# Reshaping a minibinder against an archaeal Toprim domain protein

The target is a Toprim domain-containing protein from a Thermoplasmata archaeon, and the sequence used here may cover just one of its domains. The binding site is mostly helical and rich in arginine, with a few hydrophobic side chains and an adjoining loop.

Target sequence: MTRSRDQDRLDFIERLLDELREREADVAIIVEGSRDVTSLEALDVPGPIIKINVGSSLLNFCESVAREYASFIILTDWDRTGKQLAVRLEELLRSTGAEVNVIFRRRLGGSLPYQIHDVESIHGHVERLRNAVGIKERRPPPG

Starting binder sequence: MTKIEIINAGLKAFGVDAEFKVEGGKVYFKHDGKWEEMKDPSDGQFALAFHLQDKILKKGKSEEEAEEFFDVLEYLQELMEEIYEEIQ

Backbone model:
Amino acid sequence: MTRSRDQDRLDFIERLLDELREREADVAIIVEGSRDVTSLEALDVPGPIIKINVGSSLLNFCESVAREYASFIILTDWDRTGKQLAVRLEELLRSTGAEVNVIFRRRLGGSLPYQIHDVESIHGHVERLRNAVGIKERRPPPG
Amino acid sequence: MTKIEIINAGLKAFGVDAEFKVEGGKVYFKHDGKWEEMKDPSDGQFALAFHLQDKILKKGKSEEEAEEFFDVLEYLQELMEEIYEEIQ
Repeated sequence: MTRSRDQDRLDFIERLLDELREREADVAIIVEGSRDVTSLEALDVPGPIIKINVGSSLLNFCESVAREYASFIILTDWDRTGKQLAVRLEELLRSTGAEVNVIFRRRLGGSLPYQIHDVESIHGHVERLRNAVGIKERRPPPG
Repeated sequence: MTKIEIINAGLKAFGVDAEFKVEGGKVYFKHDGKWEEMKDPSDGQFALAFHLQDKILKKGKSEEEAEEFFDVLEYLQELMEEIYEEIQ
């Protein structure tokens, strides 16, 4: 049997998720909210995964996380607001001397159906692909 | 140029041996000698991402070069969505 289109989509996104899973332990992922953290954790992506602190300025947030980590992957939403936020985070984090990966967000976003605009929805999308090809949802490993 | 022609020019510019066509109000994608229907915009958008990824991810590309490739990819994906809006 030839490989189905759903299998190609699943393999593509799982390979990207594997890059997150296999990243160095001191590389922090920045997301917009707690539901994004939950989505990534359900996909077996380990911490540190840090949501933006809405109780402080973006500059204060970036300075705070840059005291603890030197390398970041930005995973804000793929709508207009999330794109603008990614640009601001990149600028502010780099001003502290941190290494910032903004390319991963674009790689992941380009592989998603046009209806999916946020990190929160990725877990559900992967589950749908797994069901279509007969693979059960992966569970987070213990600790 | 039509939107489908722009998309195909993009594939050619990146050295991808594939093409799209619009026929009978439907979008088709040719790869490995076979035509396959792209039933909605996400099928075509994924085909673009899938077949361009090696060109975008090449070793030795600067971050600026990678950003430029993703600008092109996202533009072609936008055109794909617009094609489906037009053929409704």

The 88-residue binder meets the target mainly through its second and third helices. Every structure and binding outcome below comes from computational prediction, not measurement. Each trial makes one or two swaps in the incumbent, the best design so far, and is judged against it.

## Trial 1: alanine 49 to glutamine and glutamine 53 to tryptophan

On the binder's second helix, Ala49 only grazes the target's Phe12, Gly110 and Ser111, while Gln53 rests against Phe12. Enlarging both is predicted to diminish binding sharply, so the starting design remains the incumbent.

Gln49 now lies against target Phe12, Arg107 and Gly110 and hydrogen bonds to the Arg107 backbone. Trp53 meets Phe12 and Arg15. The added contacts do not explain the loss. Crowding is plausible, but neither swap can be singled out.

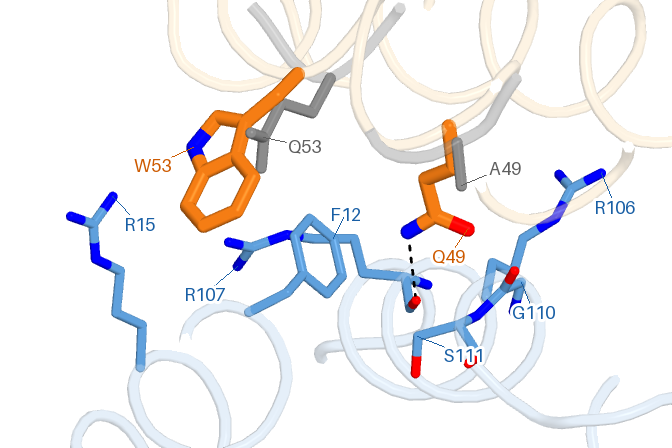
Alanine 49 to glutamine and glutamine 53 to tryptophan near target Phe12, Arg15 and Arg107, with old side chains gray, new ones orange and target residues blue. The close-ups each come from a single predicted structure, whose polar contacts are dashed; the discussion ignores those that don't recur across predictions.

## Trial 2: glutamate 78 to aspartate

Glu78, on the binder's third helix, has no lasting contact with the target. Shortening it leaves predicted binding about the same, and the incumbent stays. Asp78 keeps the charge and is equally out of contact, which probably explains the indifference.

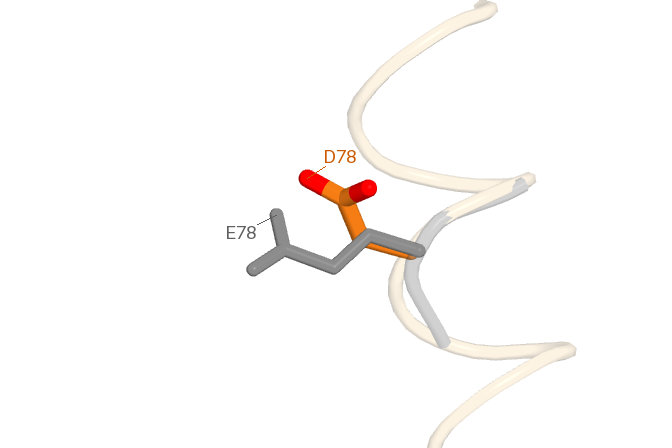
Glutamate 78 to aspartate, with no target residue close enough to draw.

## Trial 3: phenylalanine 46 to valine

The binder's Phe46, on the second helix, nestles among target Asp8, Arg9, Phe12 and Ser111. Valine here is predicted to diminish binding greatly and is discarded.

Of those partners, Val46 keeps only Arg9. New contacts form at binder Ser42 and Ala49, but Gln77 loses its hydrogen bond to the target's Gly110 backbone. A short, branched side chain probably cannot reach across this pocket.

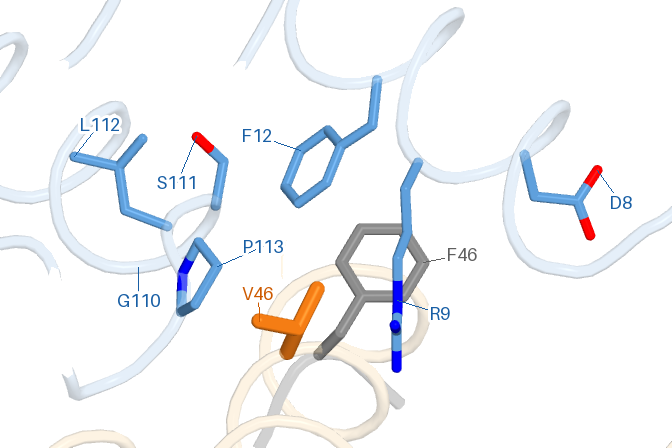
Phenylalanine 46 to valine among target Asp8, Arg9, Phe12 and Ser111.

## Trial 4: phenylalanine 46 to tyrosine and phenylalanine 70 to tyrosine

This trial adds a hydroxyl to Phe46, in its pocket, and to Phe70, a third-helix residue lying across target Ile103, Arg106 and Arg107. The pair is predicted to diminish binding severely, and the incumbent holds.

Tyr46 leaves target Asp8, reaches Leu112 and Pro113, and hydrogen bonds to His125 and the Ser111 backbone. Tyr70 loses Ile103, and binder Ser42 loses its backbone hydrogen bond to Arg9. Accommodating the hydroxyls may disturb the fit, though either swap could be responsible.

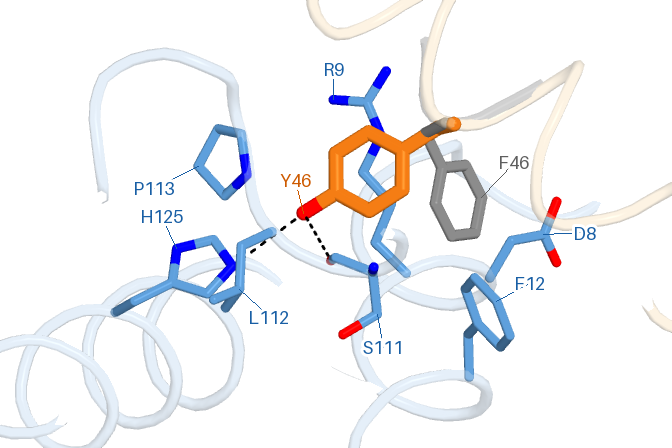
Phenylalanine 46 to tyrosine near target Arg9, Phe12, Ser111 and His125.

## Trial 5: glutamine 77 to glycine

From the binder's third helix, Gln77 hydrogen bonds to the backbone of target Gly110. Removing its side chain is predicted to diminish binding, so the swap is dropped.

Gly77 makes no lasting contact, and binder Phe70 slips off Ile103, although Glu74 gains a salt bridge to target Lys83. The missing hydrogen bond and glycine's tendency to loosen helices may both contribute.

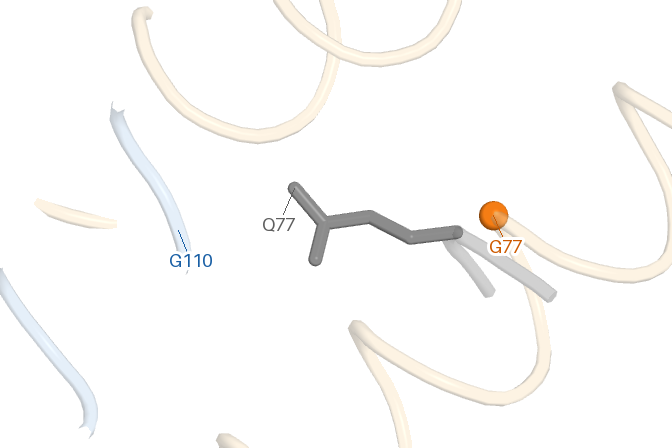
Glutamine 77 to glycine beside target Gly110.

## Trial 6: phenylalanine 46 to leucine

Leucine replaces the binder ring that sits among target Asp8, Arg9, Phe12 and Ser111. The swap is predicted to diminish binding, though less than valine does, and is set aside.

Leu46 keeps Arg9 but trades the other partners for Leu112 and Pro113. The hydrogen bonds from binder Ser42 to Arg9 and from Gln77 to Gly110 disappear. Hydrophobic character alone is evidently not enough here.

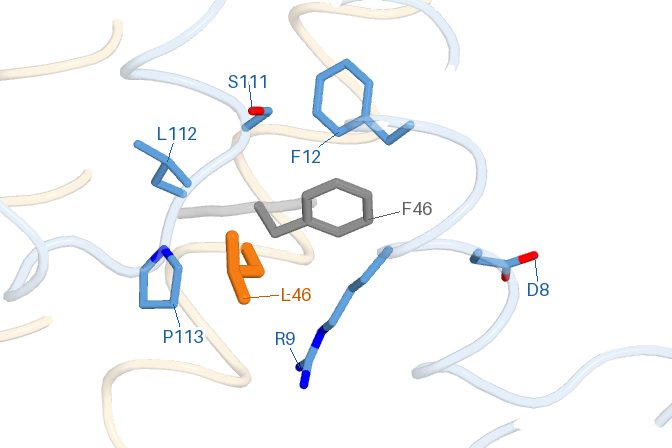
Phenylalanine 46 to leucine near target Arg9, Phe12, Leu112 and Pro113.

## Trial 7: glutamate 74 to proline

Glu74, on the binder's third helix, forms a salt bridge with target Arg106. With proline, predicted binding is diminished by a wide margin, and the incumbent stands.

Pro74 merely brushes target Tyr114, and the salt bridge is gone. Proline also lacks the backbone NH that a helix relies on, so it may distort this whole stretch of the interface.

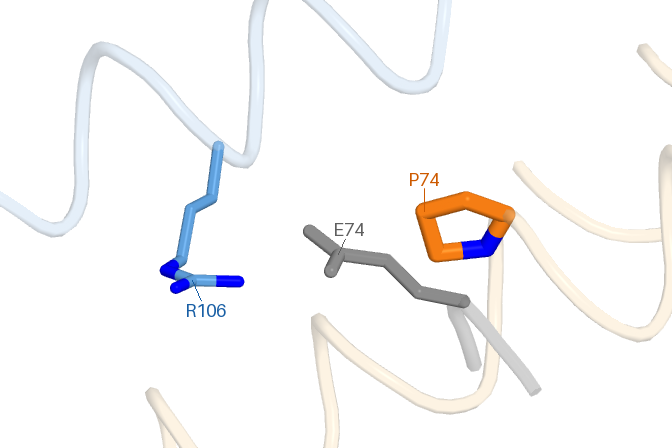
Glutamate 74 to proline beside target Arg106.

## Trial 8: phenylalanine 50 to tyrosine

The binder's Phe50, on the second helix, leans on target Phe12. Tyrosine is predicted to leave binding essentially unchanged and is not adopted. Its ring keeps the same contact, while the hydroxyl seems neither to find a partner nor to get in the way.

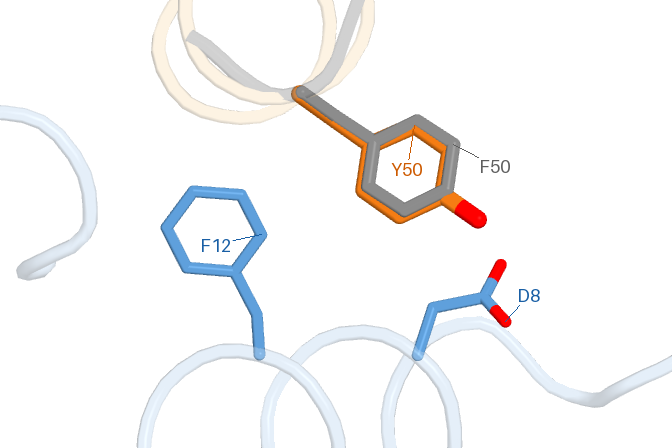
Phenylalanine 50 to tyrosine near target Asp8 and Phe12.

## Trial 9: aspartate 43 to tryptophan and glutamate 63 to methionine

Asp43, on the binder's second helix, forms salt bridges with target Arg5 and Arg9. Glu63, on the third, pairs with Arg94 and touches Ile103, but also sits near the like-charged Glu90. Together the swaps are predicted to diminish binding, and neither is kept.

Trp43 still touches Arg5 and Met63 still touches Ile103, but their salt bridges are gone. That loss probably outweighs any relief of repulsion, though each swap's share is unknown.

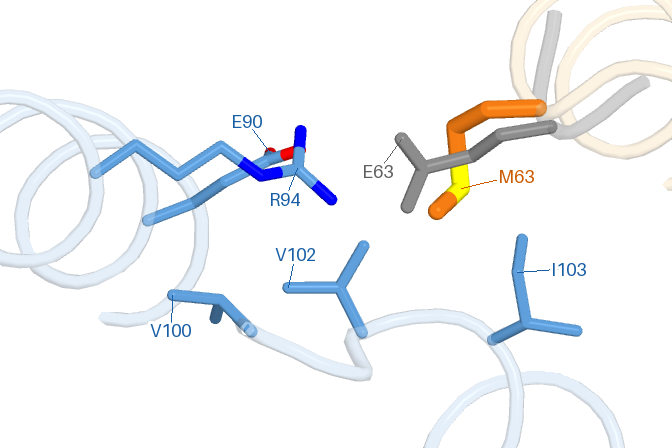
Glutamate 63 to methionine near target Glu90, Arg94 and Ile103.

## Trial 10: glutamate 67 to asparagine and phenylalanine 69 to tyrosine

Both positions lie on the binder's third helix. Glu67 touches target Ile103 and sits close to the negative Glu90, while Phe69 has no lasting target contact. The combination is predicted to boost binding and becomes the incumbent.

Asn67 removes the like-charge pairing and hydrogen bonds to target Arg106, through the backbone as well. Tyr69 stays out of contact, and binder Ala66 leaves Ile103. Position 67 is the likelier source of the gain, but the swaps are not tested separately.

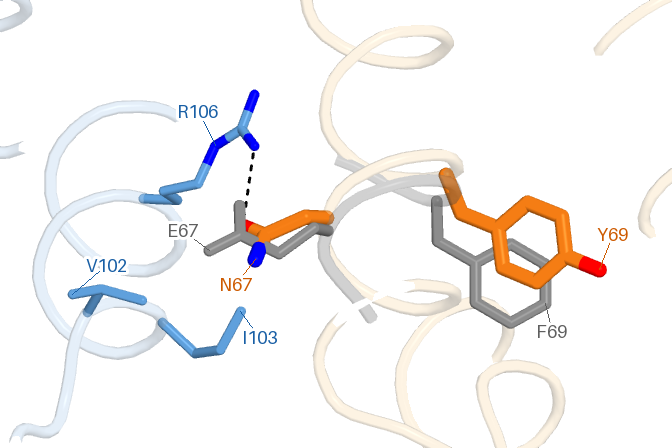
Glutamate 67 to asparagine and phenylalanine 69 to tyrosine, with target Val102, Ile103 and Arg106.

## Trial 11: glutamine 45 to aspartate and leucine 57 to phenylalanine

On the binder's second helix, Gln45 skims target Gly110 and Tyr114, and Leu57 rests on Arg107. These swaps are predicted to diminish binding, so the incumbent carries on without them.

Asp45 remains peripheral. Phe57 reaches Ile103 as well as Arg107, while binder Phe70 loses Ile103. The new ring may displace a useful neighbor, although a cost from the aspartate cannot be excluded.

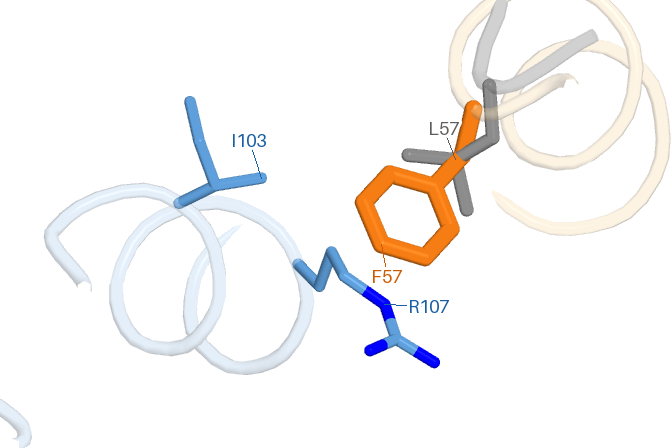
Leucine 57 to phenylalanine beside target Ile103 and Arg107.

## Trial 12: glutamate 85 to lysine

Glu85, near the end of the binder's third helix, makes no sustained target contact. Reversing its charge has little effect on predicted binding, and the incumbent is retained. Lys85 also stays clear, presumably too far from the target's arginines for repulsion to matter.

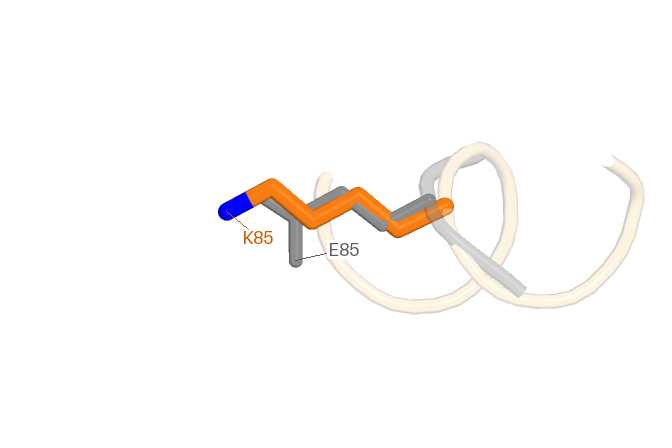
Glutamate 85 to lysine, with no target residue near enough to show.

## Trial 13: phenylalanine 46 to glutamine

Here a polar side chain replaces the binder ring that contacts target Asp8, Arg9, Phe12 and Ser111. Predicted binding holds roughly level, and Phe46 stays.

Gln46 touches Arg9 and Leu112 and hydrogen bonds to Arg9 and the Ser111 backbone, while binder Phe50 gains contact with Arg9. These interactions may compensate for the ring in a way valine and leucine cannot. Tyrosine also forms hydrogen bonds here, but it is bulkier and comes with a second swap.

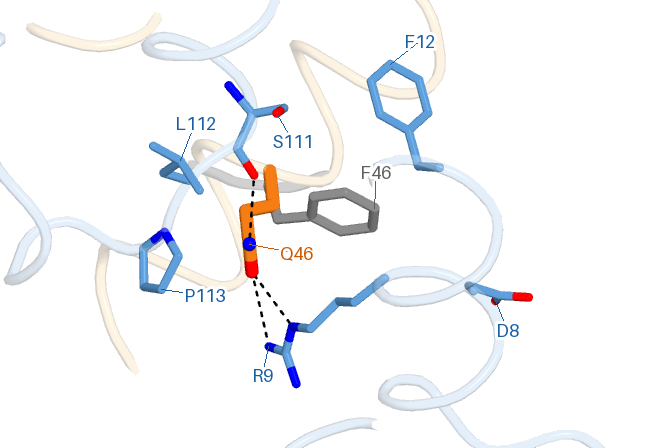
Phenylalanine 46 to glutamine near target Arg9, Phe12, Ser111 and Leu112.

## Trial 14: phenylalanine 70 to isoleucine

The binder's Phe70 spans target Ile103, Arg106 and Arg107. Isoleucine in its place is predicted to diminish binding and is not carried forward.

Ile70 keeps Ile103 and Arg106 but no longer reaches Arg107, which gains a hydrogen bond from binder Gln53. A broad nonpolar ring probably covers this patch of isoleucine and arginine stems better than a smaller, branched side chain.

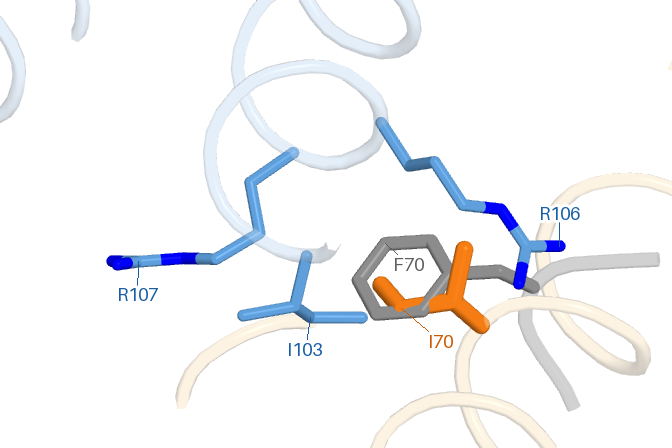
Phenylalanine 70 to isoleucine against target Ile103, Arg106 and Arg107.

## Trial 15: glutamine 53 to isoleucine

In the incumbent, the binder's Gln53 touches target Phe12 and Arg107 and hydrogen bonds to the Arg107 backbone. Isoleucine is predicted to boost binding, making this design the new incumbent.

Ile53 gives up the hydrogen bond but keeps both neighbors. A compact hydrophobic side chain likely suits the Phe12 ring and the nonpolar stem of Arg107, without the bulk of the tryptophan in trial 1.

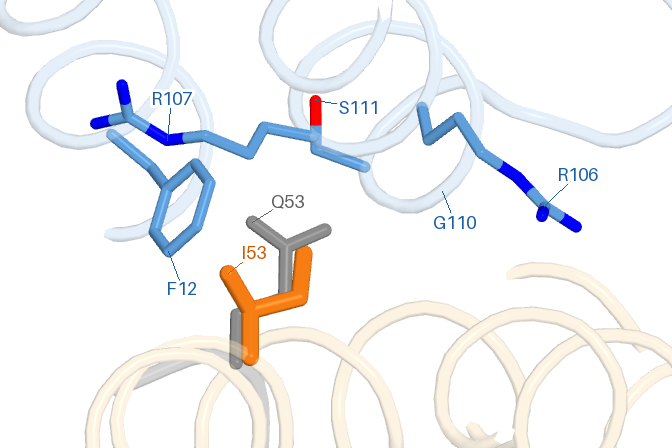
Glutamine 53 to isoleucine near target Phe12 and Arg107.

## Trial 16: aspartate 71 to histidine

Asp71, on the binder's third helix, holds target Arg106 in a salt bridge. Histidine is predicted to diminish binding steeply, leaving the incumbent in place.

His71 manages only a hydrogen bond to Arg106, and binder Glu74 loses the salt bridge it has by now formed with target Lys83. A largely neutral ring seems a poor substitute for an acid beside these positive charges.

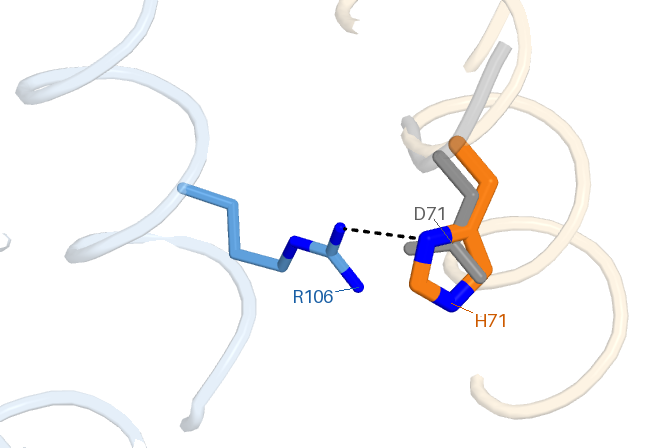
Aspartate 71 to histidine beside target Arg106.

## Trial 17: isoleucine 4 to leucine and methionine 80 to leucine

Neither Ile4, on the binder's first helix, nor Met80, on its third, stays in touch with the target. The swaps make no appreciable difference to predicted binding and are not kept. Both leucines remain out of contact and preserve hydrophobic character, so the interface probably feels little change.

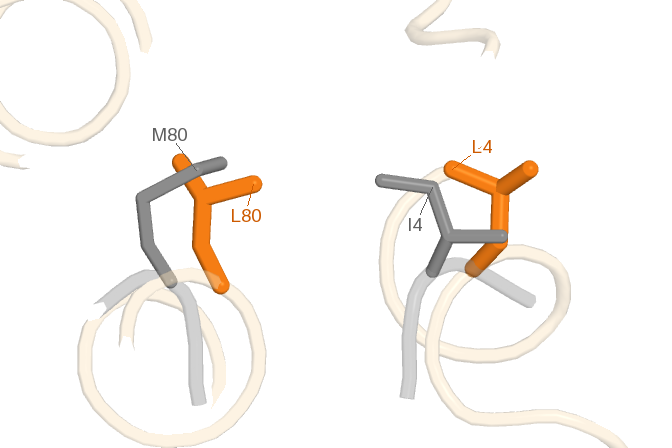
Isoleucine 4 to leucine and methionine 80 to leucine, with no target residue in drawing range.

## Trial 18: asparagine 67 to leucine

The binder's Asn67 hydrogen bonds to target Arg106. With leucine, binding is predicted to stay much as it is, so asparagine remains.

Leu67 exchanges those bonds for nonpolar contact with target Val102 and Ile103. Since such different neutral side chains fare alike, the gain in trial 10 may owe more to removing a negative charge near Glu90 than to any particular hydrogen bond.

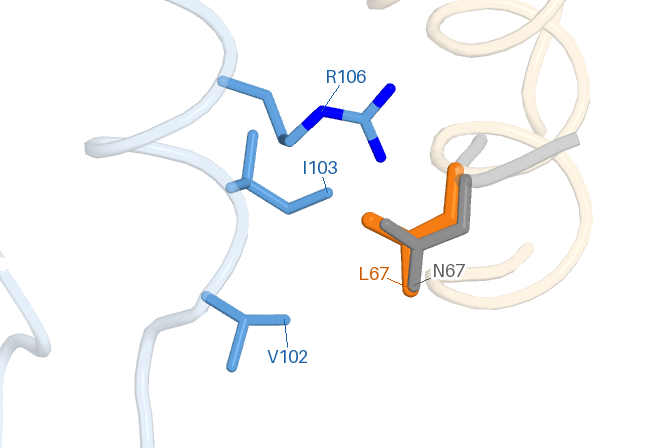
Asparagine 67 to leucine near target Val102, Ile103 and Arg106.

## The final design

The best design overall is the incumbent from trial 15. It carries glutamine 53 to isoleucine, glutamate 67 to asparagine and phenylalanine 69 to tyrosine. It is predicted to bind far better than the starting design, and its interface is modelled with confidence.

Final binder sequence: MTKIEIINAGLKAFGVDAEFKVEGGKVYFKHDGKWEEMKDPSDGQFALAFHLIDKILKKGKSEEEANEYFDVLEYLQELMEEIYEEIQ

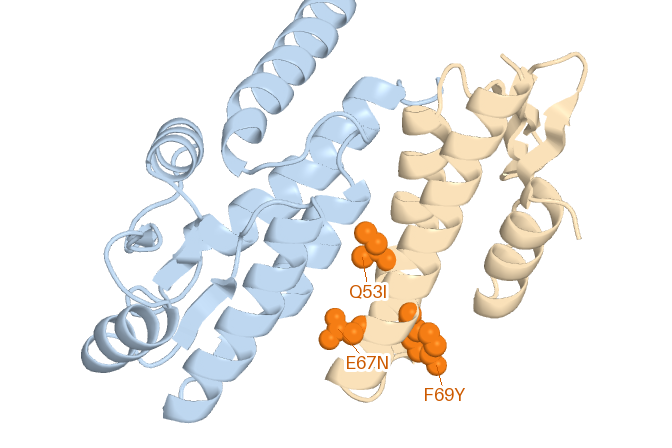
The whole final complex, with the target pale blue, the binder pale orange and the side chains that differ from the start as orange spheres.

## What this target wants from a binder

The predictions favor acids facing the target's positive charges. Binder Asp71 and Glu74 pair with Arg106, and Glu74 also reaches Lys83. Asp43 pairs with Arg5 and Arg9, and Glu63 with Arg94, though these positions are only tested together. Position 67, near target Glu90, appears to prefer a neutral residue, whether asparagine or leucine.

Among these charges, the predictions favor well-fitted nonpolar side chains: phenylalanine at 70 across target Ile103, Arg106 and Arg107, isoleucine at 53 against Phe12 and Arg107, and phenylalanine or tyrosine at 50 on Phe12. Position 46 does equally well with phenylalanine or a hydrogen-bonding glutamine, and Gln77 is worth keeping for its bond to the Gly110 backbone.

They disfavor valine or leucine at 46, isoleucine at 70, loss of the salt-bridging acids, and proline or glycine in the contacting stretch of the third helix. Paired swaps also counsel caution about enlarging 49 and 53 together, placing tyrosine at both 46 and 70, or combining Asp45 with Phe57. The swaps tried away from the interface, at 4, 78, 80 and 85, leave predicted binding about where it is.